# Fitting a minibinder to a GreA/GreB family elongation factor

How does a small protein grip a surface where greasy side chains lie among charged ones? Nonpolar groups gain from being covered, while charged groups give up water only at a price. The site considered here, on a GreA/GreB family elongation factor from Mesorhizobium, mixes both kinds, and the binder has 65 residues with which to meet them.

Target sequence, possibly one domain of the protein: MPTIDSCQLTTKDYTILEVMRERHPIRDETFSSILQRKISSAVVMFREDIPANVVTLSSRVAYRVNDGPAETRIVAHDHMRGLVGMLLPITNPRGLALLGLAEGQSMSIPTADGSLETLTVHEVVY

Starting binder: MPELLRRLRKPKESYGGGDIDKFVNNLKAVAKDYENSKYKEEAEEVVEILIKAYREPYEEEKAAQ

In silico complex, binder last:
């Protein structure tokens, strides 16, 4: 599908993002803009139909910020006890940005100082 | 957009006036159409997310009246 900010979301992940948009007051314009970009650009599929190289909730993802070192995190909606330091929740702008990206895909998002950082997915392990 | 999500996007006003049970029953009815499908579990998960997201605040709001 030809879009500038394309991403691929399961029906479950998309529903979670829509609920977040409806229930979350728009006080953080940066977060809200990323959320809207994900929702508006999503190609939505059932989990069975989504490619294995796409980040979904609970995926273990190796990614980079700009040209920095690769990091591996679990992109999550809810906290999972005992996984301290491994979780990257979708309430964090980086977690939200990674959701729905495929291996090799990038997304640029604003940082706190107003500059852009680019997130690139290297590998989706699960 | 999968038909599941299109059928679940009805306006909230359709369950206003204390008709939350009708809304919930509609969601469950939509999920039941997937009962014999390989998508059954995901359809049920989506419906449960929506029920949790909308029933709890609705009941809190009504109890405060």
């Amino acid at each position: 599908m030809p879009t500038i900010d394309s991403c691929q979301l399961t029906t479950k992940d998309y529903t979670i993002l829509e609920v977040m948009r409806e229930r979350h007051p728009i006080r953080d314009e940066t977060f809200s803009s990323i959320l809207q970009r994900k929702i508006s650009s999503a190609v939505v599929m059932f989990r069975e139909d989504i490619p294995a190289n796409v980040v979904t909730l609970s995926s273990r993802v190796a990614y980079r910020v700009n040209d920095g070192p690769a990091e591996t995190r679990i992109v999550a909606h809810d906290h999972m006890r005992g996984l301290v330091g491994m979780l990257l929740p979708i309430t964090n702008p980086r977690g939200l940005a990674l959701l729905g990206l495929a291996e090799g895909q990038s997304m640029s998002i604003p940082t706190a100082d107003g500059s852009l950082e680019t997130l690139t997915v290297h590998e989706v392990v699960y | 957009m999968p038909e599941l999500l299109r059928r679940l996007r009805k306006p909230k006003e359709s369950y206003g006036g204390g008709d939350i049970d009708k809304f919930v029953n509609n969601l469950k009815a939509v999920a039941k159409d997937y009962e014999n499908s390989k998508y059954k579990e995901e359809a049920e998960e989506v419906v449960e997310i929506l029920i949790k997201a909308y029933r709890e605040p609705y009941e809190e709001e009504k109890a405060a009246q």

Every structure and outcome here is a computational prediction, and none comes from an experiment.

The target offers a helical stretch from T11 to R23 and a neighbouring patch from V44 to D49. The binder approaches mainly with its first and third helices and nearby loops. Each variant makes one edit to the reference, the leading design so far, which is initially the starting binder.

## P to A at position 57

Problem: P57, in the binder's third helix, only grazes target R23. What does alanine do in its place?

Solution: Predicted binding is improved, and this variant becomes the reference. A57 rests against R23, and binder E60 gains a salt bridge to the same arginine. Proline lacks the backbone NH that a helix uses for hydrogen bonding, so alanine probably lets this stretch form a more regular helix.

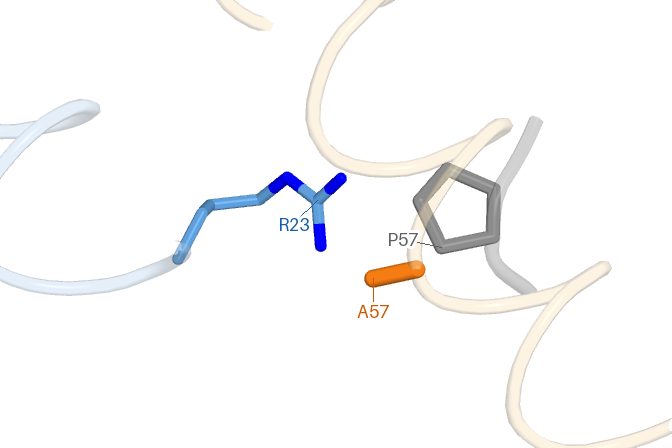
P to A at position 57 beside target R23, with the old side chain gray, the new one orange and target residues blue. Each close-up shows one of several predicted models, with close polar atoms joined by dashes; only those that persist from model to model count as bonds in the text.

## E to K at position 60

Problem: Binder E60, in the third helix, now pairs with target R23. What follows from reversing its charge with lysine?

Solution: Predicted binding is essentially unchanged, so E60 stays. K60 finds no lasting partner on the target. The bridge seems to be worth little, perhaps because water competes for both charges, which makes it an unlikely explanation for the previous gain.

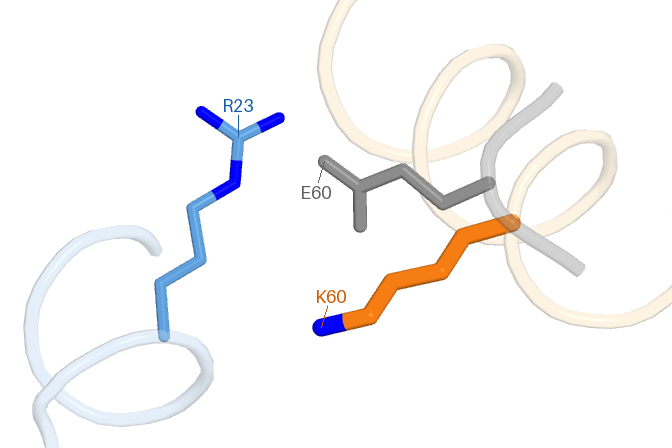
E to K at position 60, with target R23.

## I to A at position 49

Problem: I49, in the binder's third helix, lies against target K12, T15 and I16. How does the smaller alanine fare?

Solution: Predicted binding is reduced, and the reference keeps I49. A49 makes no steady contact with the target. A methyl group is probably too short to cover the nonpolar surface that isoleucine reaches.

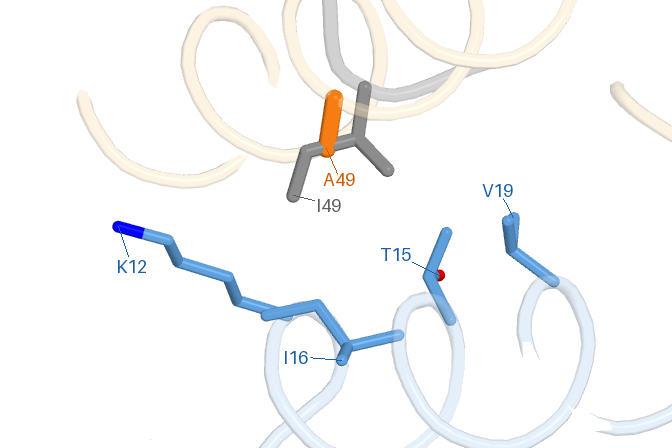
I to A at position 49, with target K12, T15, I16 and V19.

## R to M at position 9

Problem: R9, in the binder's first helix, brushes target E18. What happens with methionine, which is flexible but uncharged?

Solution: The edit leaves predicted binding about where it was and is not kept. M9 settles against target Y14, T15 and E18. The added packing may merely offset a lost attraction between arginine and glutamate, a reminder that more contact need not mean a better design.

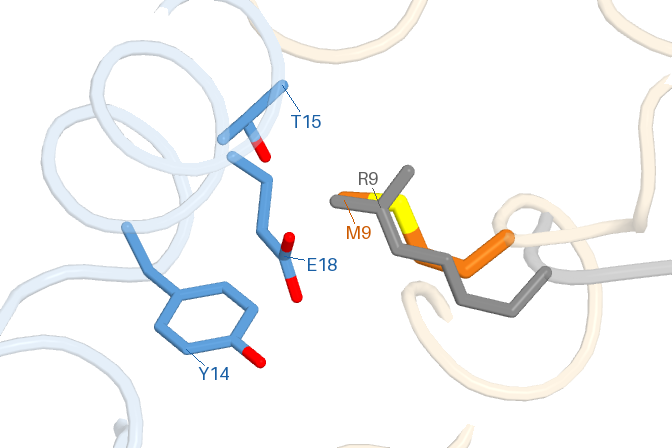
R to M at position 9, with target Y14, T15 and E18.

## Y to K at position 34

Problem: Y34, in the binder's second helix, leans on target F46. What comes of exchanging its ring for lysine?

Solution: Predicted binding is greatly reduced, so Y34 stays. K34 has no stable target contact, and the binder shifts. Binder I20 now meets target E18, and binder F23 meets T11 and Y14, while binder M1 leaves Y14 and V44 and binder P2 leaves T11. So broad a rearrangement suggests that the ring helps hold the binder in shape.

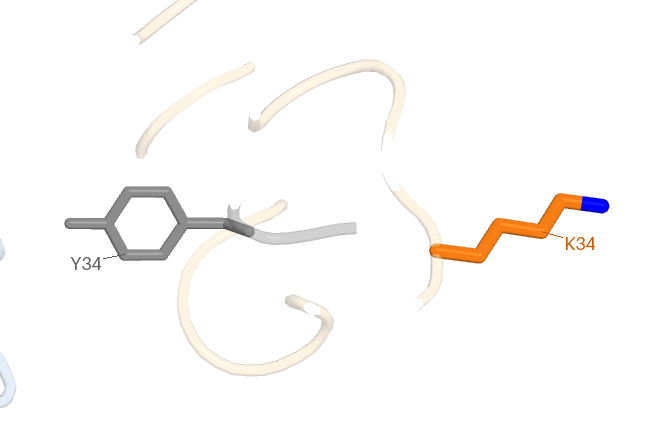
Y to K at position 34, with the old binder overlaid on the new pose and no target residue near enough to draw.

## A to R at position 57

Problem: Binder A57 rests against target R23. What is the effect of putting a long, positive arginine here?

Solution: Predicted binding is improved, and the reference now carries R57. The arginine only skims target E22 and R23. Elsewhere, binder K12 gains a salt bridge to target E18, and binder Y34 loses contact with F46, so that contact appears dispensable. Arginine, like alanine, suits a helix, and it may feel some attraction to E22, but its own contacts do not explain the gain.

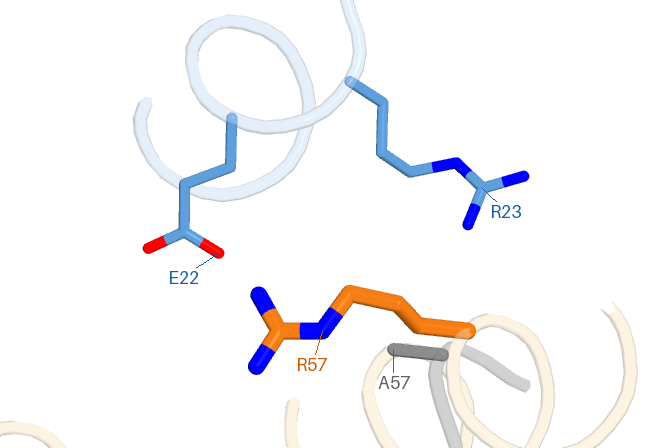
A to R at position 57, with target E22 and R23.

## I to P at position 49

Problem: Binder I49 covers target K12, T15 and I16. How does proline, also nonpolar, behave in this helical position?

Solution: The result is a large reduction in predicted binding, and the edit is dropped. P49 touches only T15, and the pose moves. Binder M1 and P2 lose their hold on target V44, while new contacts appear, including binder L8 on target Y14 and a hydrogen bond from binder Y15 to target E22. Proline probably both removes packing and distorts the helix.

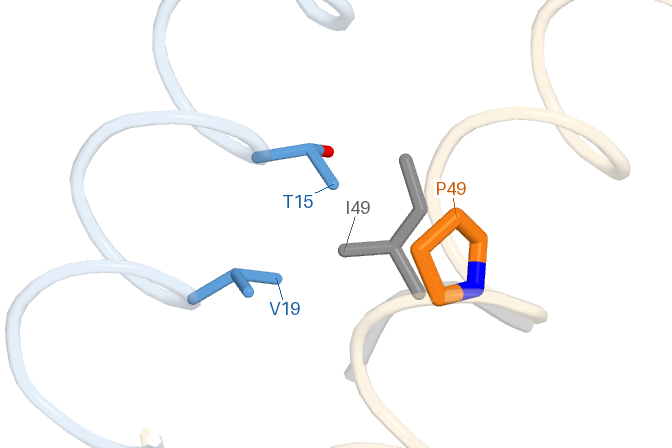
I to P at position 49, with target T15 and V19 and the old binder overlaid on the new pose.

## E to D at position 45

Problem: E45, in the binder's third helix, makes only glancing contact with target K12 in the current reference. What does the shorter aspartate change?

Solution: Predicted binding holds about level, and E45 remains. D45 lies against target K12 and forms a salt bridge with it. As at position 60, a charge pair seems to count for little, possibly because pairing costs both partners some hydration.

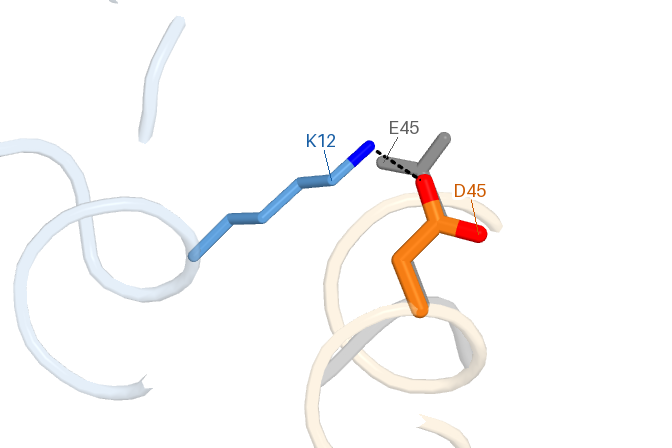
E to D at position 45, with target K12.

## Y to L at position 39

Problem: Y39, in a binder loop, touches target F46 and D49 and hydrogen bonds to D49. What happens with leucine, which has no ring or hydroxyl?

Solution: There is no appreciable change in predicted binding, so Y39 stays. L39 keeps F46 but lets go of D49. Binder K38 gains a salt bridge to target E48, and binder E42 loses its hydrogen bond to the backbone of target T11. The D49 bond may be minor, or the new bridge may compensate.

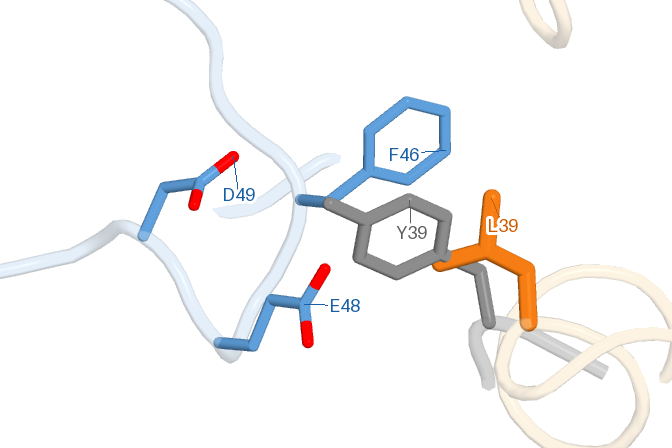
Y to L at position 39, with target F46, E48 and D49.

## L to K at position 5

Problem: L5, in the binder's first helix, nestles among target T11, Y14 and V44. How does lysine do there?

Solution: Predicted binding is reduced, and L5 is retained. K5 lies against Y14 and hydrogen bonds to it, but misses T11 and V44. Although other contacts form, binder M1 loses V44, and binder P2 and E42 lose contacts with T11. A charged tip seems a poor substitute for leucine's branched, nonpolar end.

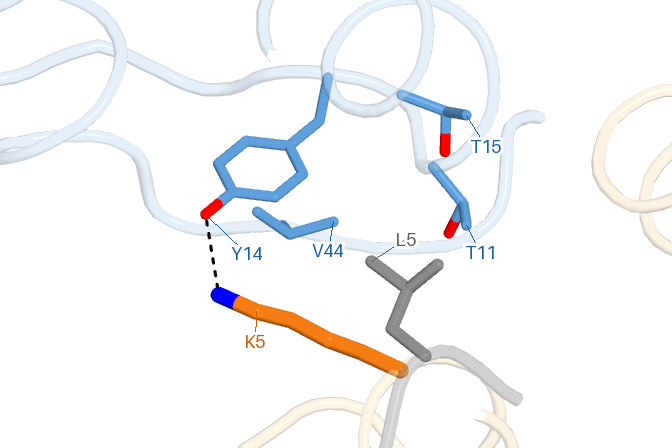
L to K at position 5, with target T11, Y14, T15 and V44.

## Y to W at position 39

Problem: Binder Y39 spans target F46 and D49. What does the larger ring system of tryptophan bring?

Solution: Predicted binding is much the same, and the reference stands. Like leucine, W39 keeps F46 and gives up D49, and binder K38 again pairs with target E48. All the residues tried here cover F46, which suggests that this is the position's main job.

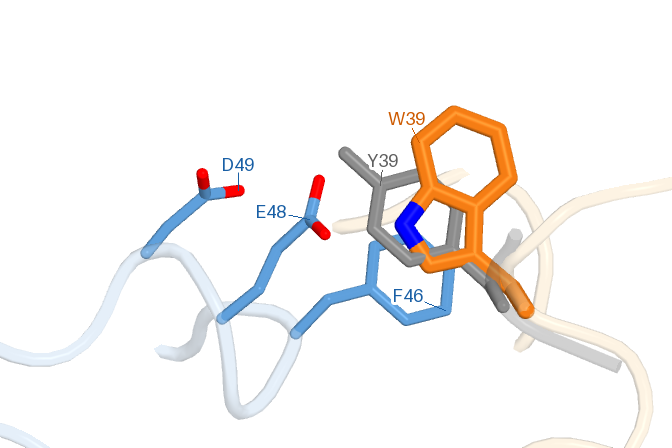
Y to W at position 39, with target F46, E48 and D49.

## I to S at position 49

Problem: What if binder I49, against target K12, T15 and I16, becomes a small, polar serine?

Solution: This edit sharply reduces predicted binding and is discarded. S49 hardly reaches I16, although binder K38 gains a bridge to target E48. Serine probably leaves the surface uncovered, as alanine does, while also being more polar and less favorable in a helix.

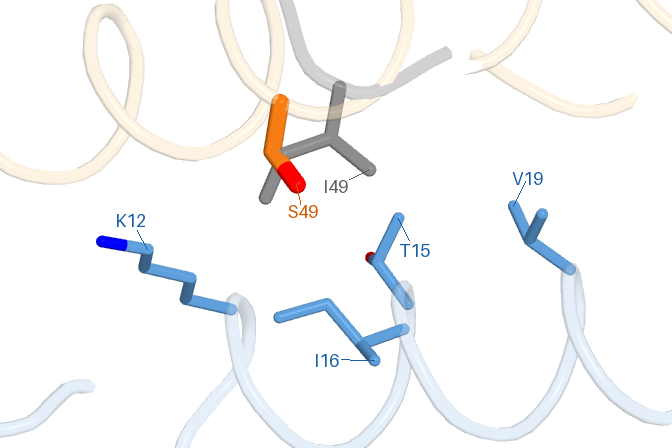
I to S at position 49, with target K12, T15, I16 and V19.

## I to E at position 49

Problem: One neighbour of binder I49 is the positive target K12, alongside T15 and I16. How does glutamate fare among them?

Solution: Predicted binding is reduced, so isoleucine stays. E49 lies on T15 and I16, but it is binder E45 that pairs with target K12. Glutamate's carbon chain may recover some packing, while its charge is probably costly beside I16.

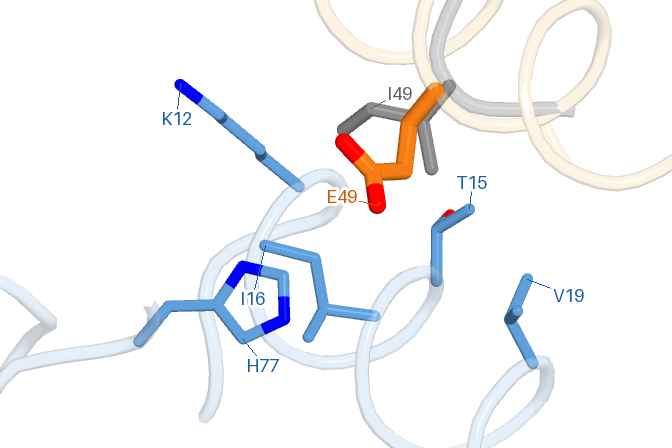
I to E at position 49, with target K12, T15, I16, V19 and H77.

## L to F at position 5

Problem: Binder L5 sits among target T11, Y14 and V44. What does a larger, aromatic phenylalanine do?

Solution: The variant has reduced predicted binding and is set aside. F5 touches the same residues as leucine. Binder Y34 returns to target F46, while binder K12 loses its bridge to target E18. The contacts at position 5 do not explain the decline, though a flat ring may fit less snugly and nudge the helix.

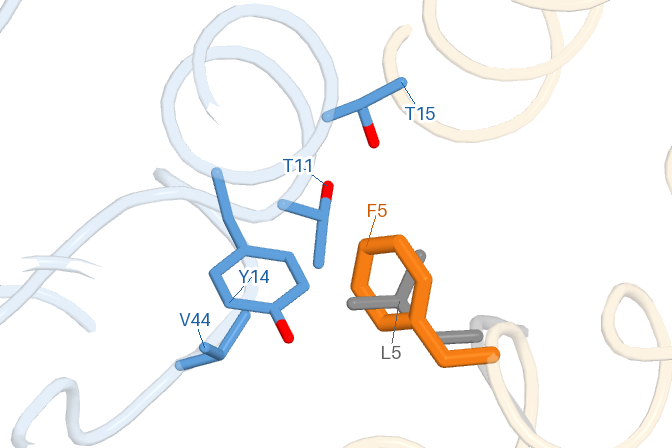
L to F at position 5, with target T11, Y14, T15 and V44.

## L to W at position 5

Problem: How does tryptophan, bulkier still, manage in the place of binder L5 among target T11, Y14 and V44?

Solution: Predicted binding is again reduced, and L5 remains. W5 keeps only Y14, and contacts gained elsewhere, such as binder Y34 on target F46, do not make up for it. Taken with lysine and phenylalanine, this suggests that leucine's shape matters as well as its nonpolar character.

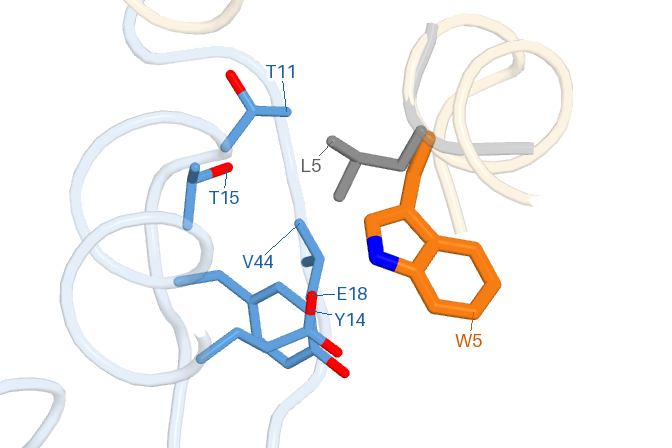
L to W at position 5, with target T11, Y14, T15, E18 and V44.

## K to H at position 12

Problem: The binder's own K12, in its first helix, forms a salt bridge with target E18. What happens with histidine?

Solution: A reduction in predicted binding follows, so lysine stays. H12 has no persistent target contact. Shorter and mostly neutral, histidine probably cannot replace the bridge. This pair also appears with R57 and vanishes with F5, which hints that it matters more than the other charge pairs tested.

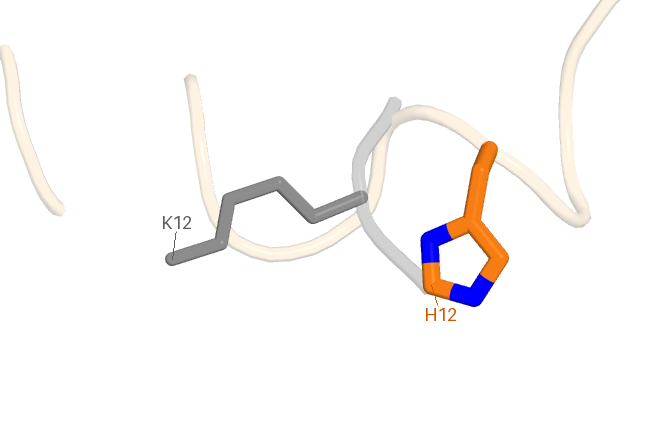
K to H at position 12, with the old binder overlaid on the new pose and no target residue near enough to draw.

## E to S at position 56

Problem: E56, in the binder's third helix, is in faint contact with target R23. What does serine change?

Solution: Predicted binding is effectively unchanged, and the edit is not adopted. S56 is similarly marginal to R23, and binder Y39 loses its packing against target D49. Position 56 probably contributes little to the interface.

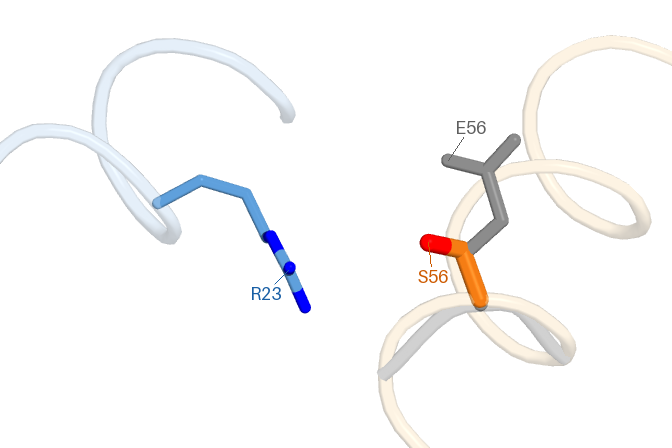
E to S at position 56, with target R23.

## What the target asks of a binder

The best design differs from the start only by P to R at position 57, reached by way of alanine. Its predicted binding is greatly improved over the start, and its interface is modelled with confidence.

Final binder: MPELLRRLRKPKESYGGGDIDKFVNNLKAVAKDYENSKYKEEAEEVVEILIKAYRERYEEEKAAQ

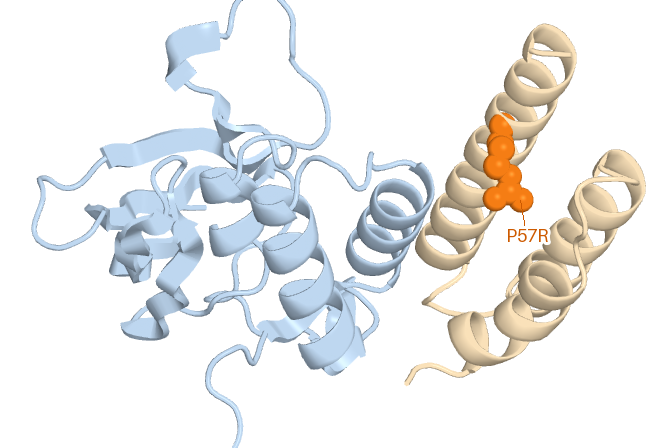
The whole final complex, with the target pale blue, the binder pale orange and the side chain that differs from the start as orange spheres.

The predictions favor branched, nonpolar side chains at binder positions 5 and 49: leucine against target T11, Y14 and V44, and isoleucine against target K12, T15 and I16. They also favor lysine at binder position 12, within reach of target E18, tyrosine at 34, perhaps to support the fold, and a helix-friendly residue at 57, where arginine does best of those tried. Position 39 accepts leucine, tyrosine or tryptophan over target F46. Binder M1, P2, L4, E42, V46, L50 and A53 also line the modelled interface, but their preferences are untested.

The edits tried at binder positions 9, 45, 56 and 60 make little difference, even when they make or break a salt bridge. What the predictions disfavor is lysine or an aromatic ring at 5, histidine at 12, lysine at 34, a small or charged side chain at 49, and proline at either 49 or 57.